CcdB is a bacterial toxin best known for poisoning DNA gyrase, and the target here was a CcdB from Alphaproteobacteria. The site comprised its C-terminal helix, two strand segments and the neighbouring loops.

Target sequence: MAQFDVYAPANGTALVVDIQSDVLDGLATRAVIPLVPLQAAPKPIIRLNPMMDVNGIAHSLMTDWMSAVPKSVLGQPVTNLAAHRDSIVSAVDMLVTGI

The starting design was a three-helix minibinder of 94 residues: SREREFRRILAALAALARELARDPSQRELADAIYDFIIAALLLRNFARILRRIEEDEGASPERREEARSIFRELAENVEAALEALERLVRERSQ

Each variant was made from, and compared with, the best design so far, termed the incumbent. All structures and outcomes were computed, and no affinity was measured. Substitutions always refer to the binder, and target residues are identified as such.

## Variant 1: R27E

R27, in binder helix 2, lay near the like charge of target R85. Benchmarked against the starting design, the R27E variant ranked lower for predicted binding and was discarded. The glutamate only grazed target R85, while binder A11 gained contact with target T97. Charge reversal thus produced no salt bridge, but the contacts did not explain the decline.

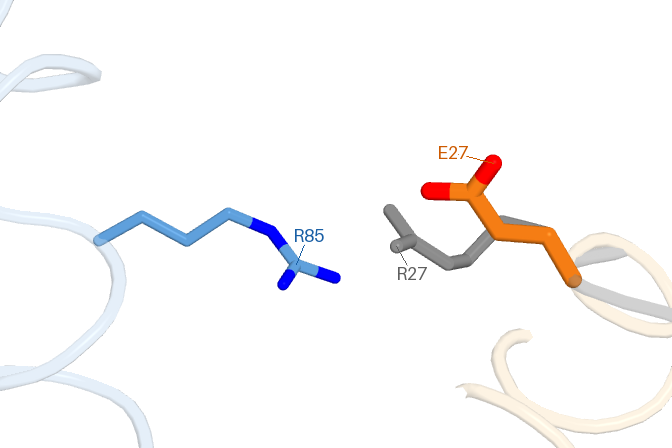
R27E and target R85, with the old side chain in gray, the new one in orange and target residues in blue. Throughout, dashed lines are the polar contacts of just the one model drawn; the description keeps to bonds found in a majority of the models.

## Variant 2: A14V

A14, in helix 1, made marginal contact with target D93. The A14V variant was predicted to bind the target better and became the incumbent. Valine packed against target D93 and V96, and binder A11 met target T97. The two added methyl groups probably filled space beside the target helix that alanine could not reach.

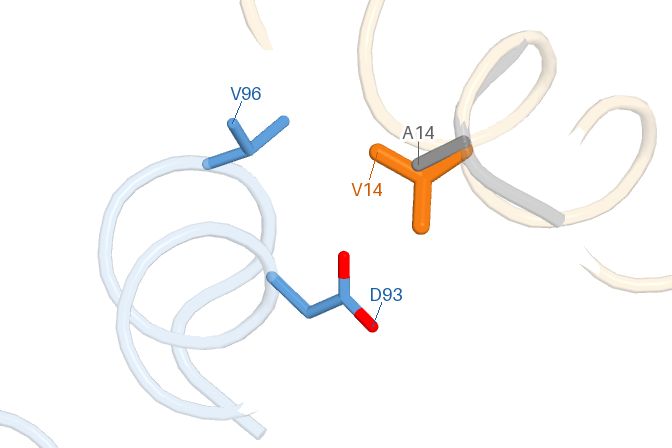
A14V beside target D93 and V96.

## Variant 3: R2D and D35A

R2, in helix 1, had no persistent target contact. D35, in helix 2, hydrogen-bonded to the side chain and backbone of target S21 and rested against target L24. With R2D and D35A, the binder was expected to bind much less tightly, and neither was kept. D2 made no lasting contact, and A35 retained only the packing. Binder D31 lost its packing on target S21, although binder A81 reached target L24. The missing hydrogen bonds were the likelier cause, though neither substitution was tested alone.

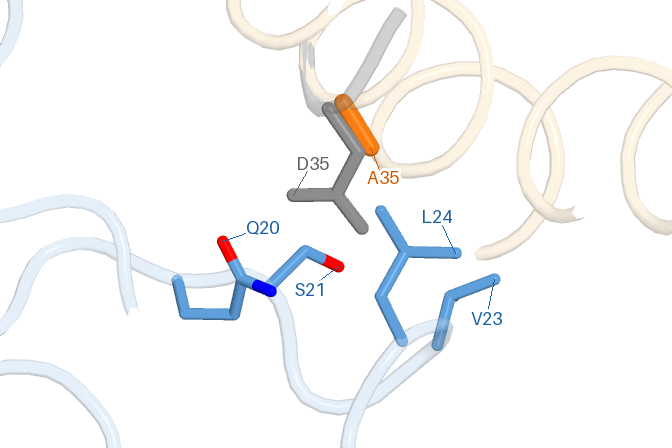
D35A with target Q20, S21, V23 and L24.

## Variant 4: R18I and A84E

R18, in helix 1, formed a salt bridge with target D93, while A84, in helix 3, brushed target V23 and L24. Against the incumbent, the R18I/A84E variant ranked far lower for predicted binding and was dropped. It could not be placed reliably on the target. Removing the salt bridge, bringing a carboxylate to a hydrophobic patch, or both may have been responsible.

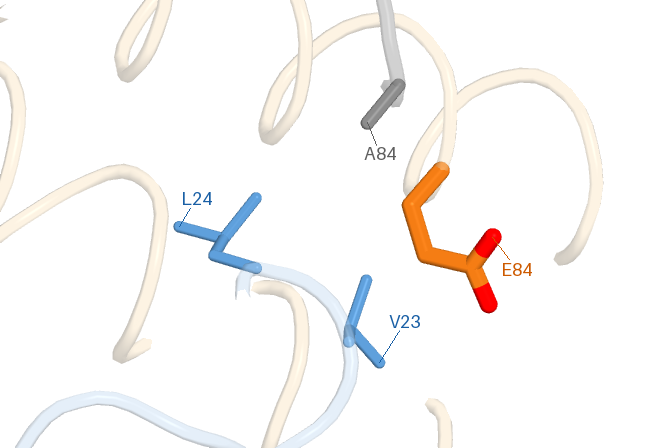
A84E near target V23 and L24.

## Variant 5: R27K and A80M

R27 sat near target R85, and A80, in helix 3, lightly touched target L24 and L27. The R27K/A80M variant was predicted to bind the target worse, so the incumbent stood. Lysine made no stable contact, whereas methionine packed against target G26 and L27. Since both replacements of R27 accompanied declines, arginine may have had a role that its contacts did not reveal, although methionine could also have been at fault.

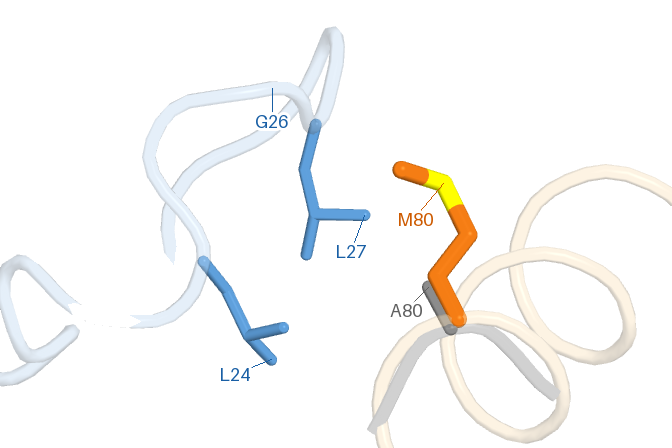
A80M with target L24, G26 and L27.

## Variant 6: A39Y

A39, in helix 2, had no sustained contact with the target. With A39Y, the binder was expected to bind more tightly, and the substitution was carried forward. Tyrosine packed against target Q20, L24, L27 and A31 and hydrogen-bonded to target Q20 and T29. Binder A32 also came against target V23. Tyrosine apparently suited an unoccupied recess of mixed character, offering a ring to its nonpolar walls and a hydroxyl to its polar groups.

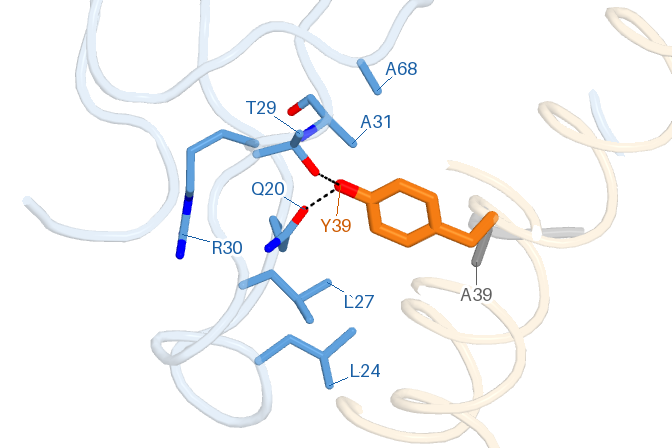
A39Y among target Q20, L24, L27, T29, R30, A31 and A68.

## Variant 7: L42S

L42, in helix 2, packed against target M66 and S67. Relative to the incumbent, the L42S variant ranked far lower for predicted binding and was rejected. No dependable model of the complex emerged. Small, polar serine presumably could not replace the hydrophobic cover that leucine gave the target methionine.

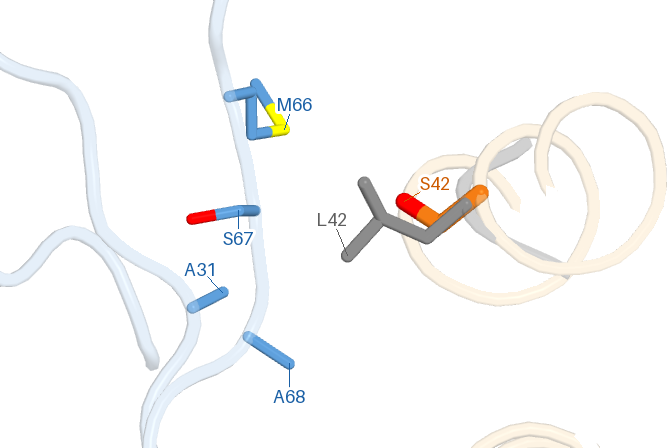
L42S with target A31, M66, S67 and A68.

## Variant 8: D35V and N77R

D35 hydrogen-bonded to target S21, while N77, in helix 3, hydrogen-bonded to target T29 and lay against target L27. The D35V/N77R variant was predicted to bind the target much worse and was set aside. Its position on the target was uncertain. Valine cannot make the side-chain hydrogen bonds of aspartate, and arginine may have been too long for the asparagine site, but their effects could not be separated.

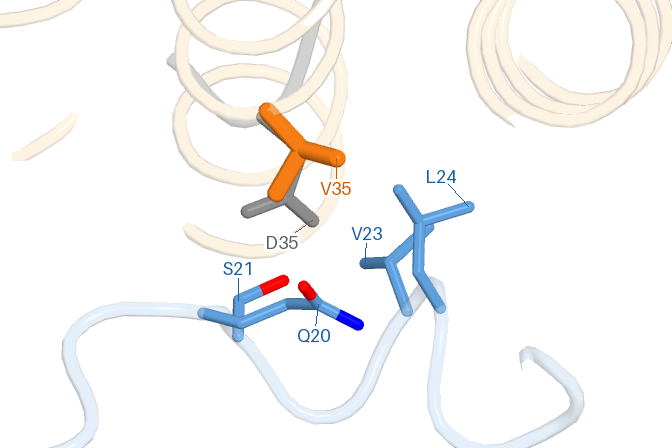
D35V, overlaid on the earlier design's pose, with target Q20, S21, V23 and L24.

## Variant 9: I37V

I37, in helix 2, rested on target V96. With I37V, the binder was expected to bind less tightly, so isoleucine stayed. Valine preserved the contact, and binder Y34 gained packing against target V92. The contacts offered no clear explanation, although losing a methyl group may have loosened the local fit.

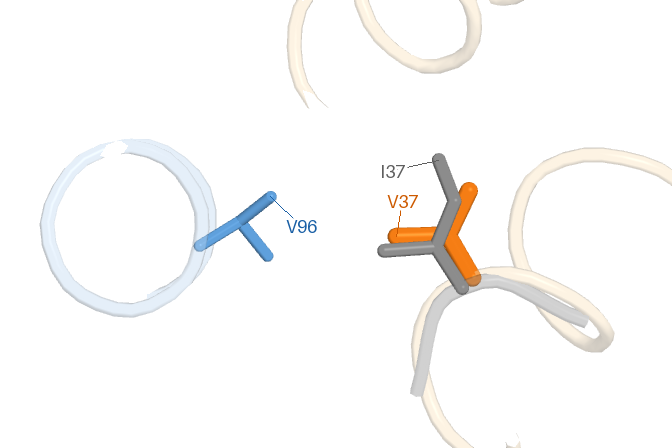
I37V beside target V96.

## Variant 10: D35E

D35 packed against target S21 and L24 and hydrogen-bonded to the serine. Benchmarked against the incumbent, the D35E variant ranked far lower for predicted binding and was discarded. It yielded no trustworthy bound arrangement. Because glutamate keeps the charge and adds only a methylene group, the result suggested that side-chain length mattered here.

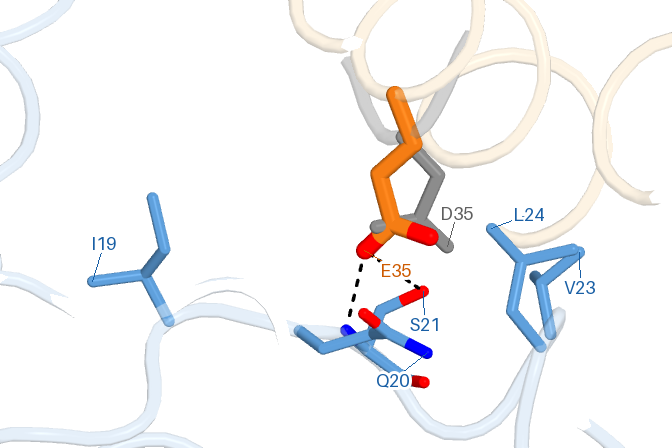
D35E with target I19, Q20, S21, V23 and L24.

## Variant 11: R7Y, L10H and E73D

In helix 1, R7 hydrogen-bonded to the backbone of target L95 and V96, and L10 packed against target V96. E73, in helix 3, skimmed target T29. The R7Y/L10H/E73D variant was predicted to bind the target much worse, and the incumbent remained.

Y7 lay against target V96, T97 and G98 without the hydrogen bonds, H10 made only faint contacts, and D73 made none consistently. Binder V14 lost target V96, while binder I38 gained target V92. Arginine is well suited to the free carbonyls at a helix end, so its removal plausibly contributed, as might a polar histidine beside the target valine.

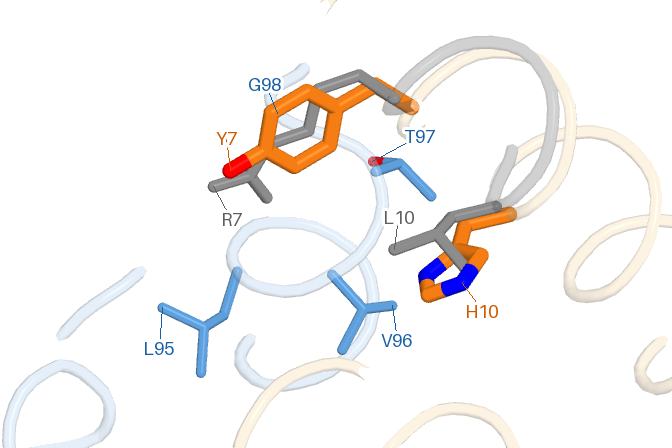
R7Y and L10H with target L95, V96, T97 and G98.

## Variant 12: L42I and L74M

L42 lay against target M66 and S67, and L74, in helix 3, only just reached target A68. With L42I and L74M, the binder was expected to bind more tightly, and both entered the incumbent. Isoleucine added target A31 to the existing contacts, and methionine packed against target A68. Binder L41 gained target M66, while binder I37 lost its packing on target V96. Reshaping these hydrophobic side chains probably improved the fit to the target strands, though neither could be credited individually.

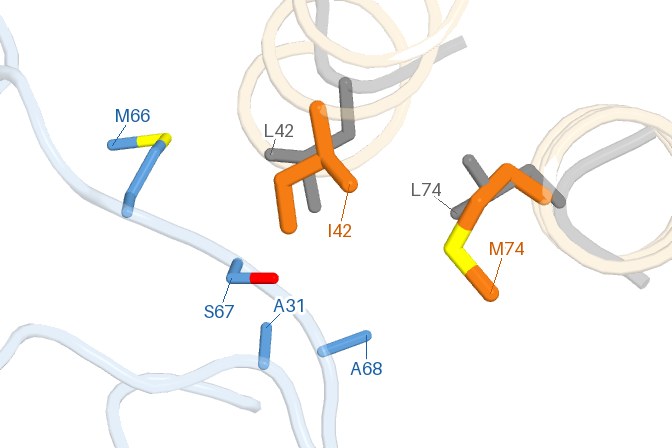
L42I and L74M with target A31, M66, S67 and A68.

## Variant 13: R27P and F46L

In helix 2, R27 neighboured target R85 and F46 grazed target S67. Against the incumbent, the R27P/F46L variant ranked far lower for predicted binding and was dropped. No reliable docking position was found. Proline may have distorted the start of the helix, or the smaller leucine may have weakened packing within the binder.

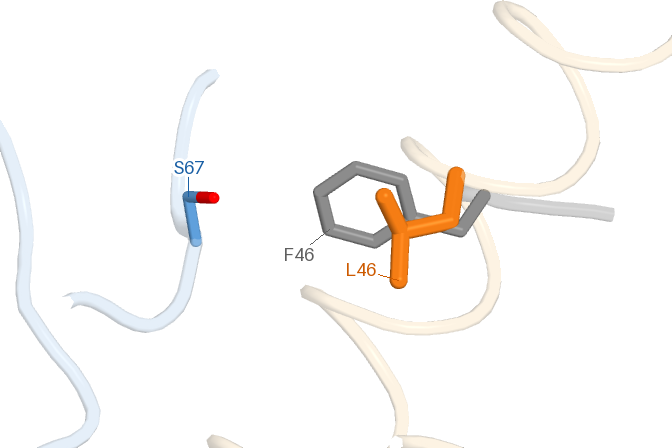
F46L, superimposed on the earlier design's pose, near target S67.

## Variant 14: Y34A, I42L and M74L

Y34, in helix 2, packed against target V89 and D93 and hydrogen-bonded to the latter. I42 contacted target A31, M66 and S67, and M74 contacted target A68. The Y34A/I42L/M74L variant was predicted to bind the target much worse and was not retained.

A34 lost the tyrosine's contacts, and the leucines gave up their predecessors' gains. Binder Y39 also lost a hydrogen bond to the backbone of target A31, and new packing at target V96 and T97 did not compensate. Restoring the leucines merely undid a moderate improvement, so the size of the decline implicated Y34A as well.

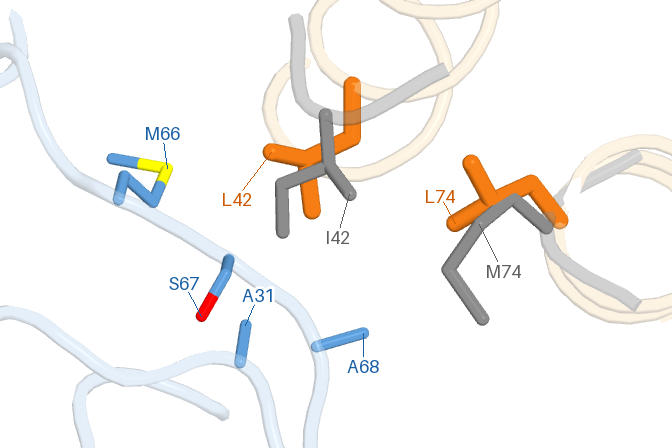
I42L and M74L with target A31, M66, S67 and A68.

## Variant 15: A11V, E28R and I70F

A11, in helix 1, lightly touched target V96 and T97, and E28, in helix 2, brushed target V23. I70, in helix 3, had no regular target contact. With A11V, E28R and I70F, the binder was expected to bind more tightly, and all three were adopted.

V11 packed against target V96 and T97. R28 formed a salt bridge with target D22 and lay on target V23, whereas F70 only skimmed target S67 and A68. Binder D31 came near the like charge of target D22, and binder I42 lost target A31. The added packing and salt bridge were plausible sources of the gain, but neither was isolated.

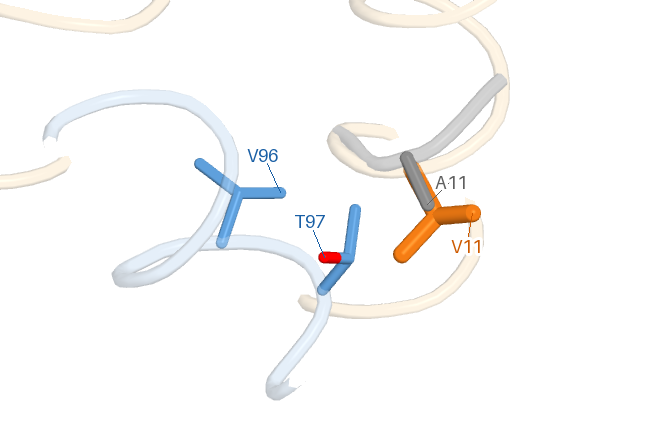
A11V beside target V96 and T97.

## Variant 16: L10M

L10 by then made only slight contact with target V96. Compared with the incumbent, the L10M variant ranked about equally for predicted binding, and leucine was kept. Methionine touched the valine just as lightly, while binder V11 and Y34 lost packing on target V96 and V92, respectively. This peripheral position seemed to tolerate a similar hydrophobic residue.

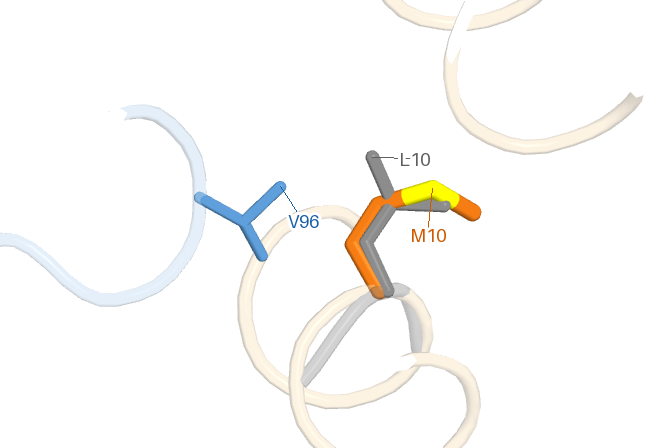
L10M near target V96.

## Variant 17: I37V, Y39F and E73D

I37 grazed target V96, and E73 grazed target A28 and T29. Y39 filled its recess, hydrogen-bonding to target Q20, T29 and the A31 backbone. The I37V/Y39F/E73D variant was predicted to bind the target much worse and was rejected.

Phenylalanine preserved the ring's packing but none of the hydrogen bonds. V37 still grazed the target, and D73 fell out of contact. Binder Y34, L41 and L88 lost packing on target D93, M66 and V23, respectively. The missing hydroxyl probably mattered, although I37V had already been unfavourable alone and E73D remained a possible contributor.

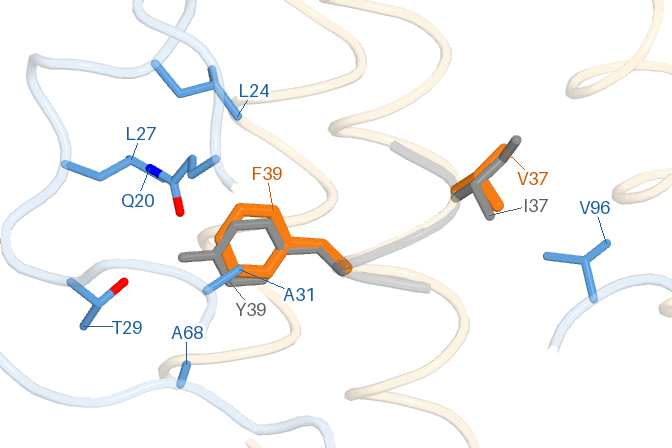
Y39F and I37V with target Q20, L24, L27, T29, A31, A68 and V96.

## Variant 18: D35E and I42L

D35 hydrogen-bonded to target S21, and I42 packed against target M66 and S67. With D35E and I42L, the binder was expected to bind much less tightly, leaving the incumbent unchanged. Leucine made the same contacts, and glutamate kept the hydrogen bonds while reaching target Q20. However, binder R28 and A32 lost target V23, and binder Y34 lost target V92. Given the earlier result for D35E alone, the longer side chain may have maintained its bonds at the expense of neighbouring packing.

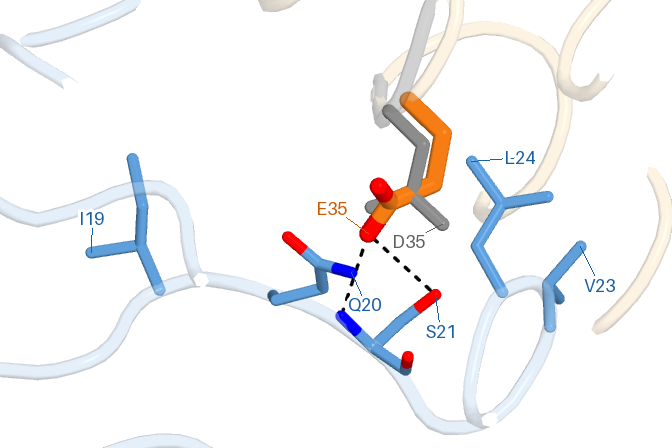
D35E among target I19, Q20, S21, V23 and L24.

## The final design and the target's preferences

The best design overall was variant 15, which carried A11V, A14V, E28R, A39Y, L42I, I70F and L74M. It ranked far above the starting design for predicted binding, and its interface was modelled with confidence.

Final sequence: SREREFRRILVALVALARELARDPSQRRLADAIYDFIIYALILRNFARILRRIEEDEGASPERREEARSFFREMAENVEAALEALERLVRERSQ

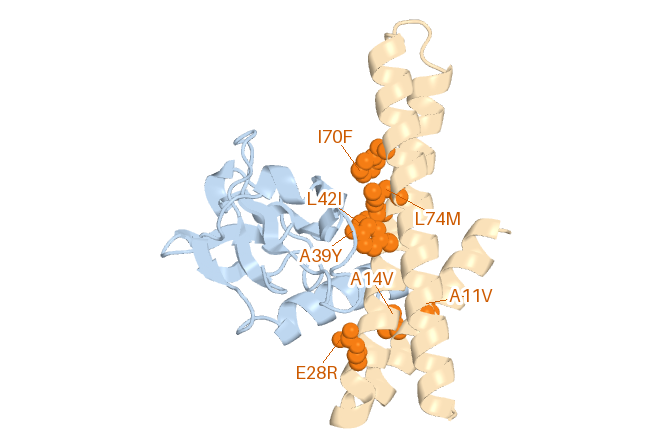
The final complex, with the target in pale blue, the binder in pale orange and side chains that differ from the start as orange spheres.

The predictions favoured an interface centred on binder helix 2. The clearest preferences were aspartate at position 35 for target S21, tyrosine at 39 for the recess around target Q20 and T29, and a branched hydrophobic residue at 42 for target M66. Along the target helix, they favoured valine at 14 and isoleucine at 37. Less direct evidence, from combined substitutions, supported Y34 and R18 for target D93, R7 and V11 for the helix end, R28 for target D22, and M74 and N77 for the strands.

The predictions argued against lengthening or removing the carboxylate at 35, placing a small polar residue at 42, or stripping hydrogen-bonding groups from 7, 34 and 39. They also disfavoured replacing R27 simply because it lay near a like charge.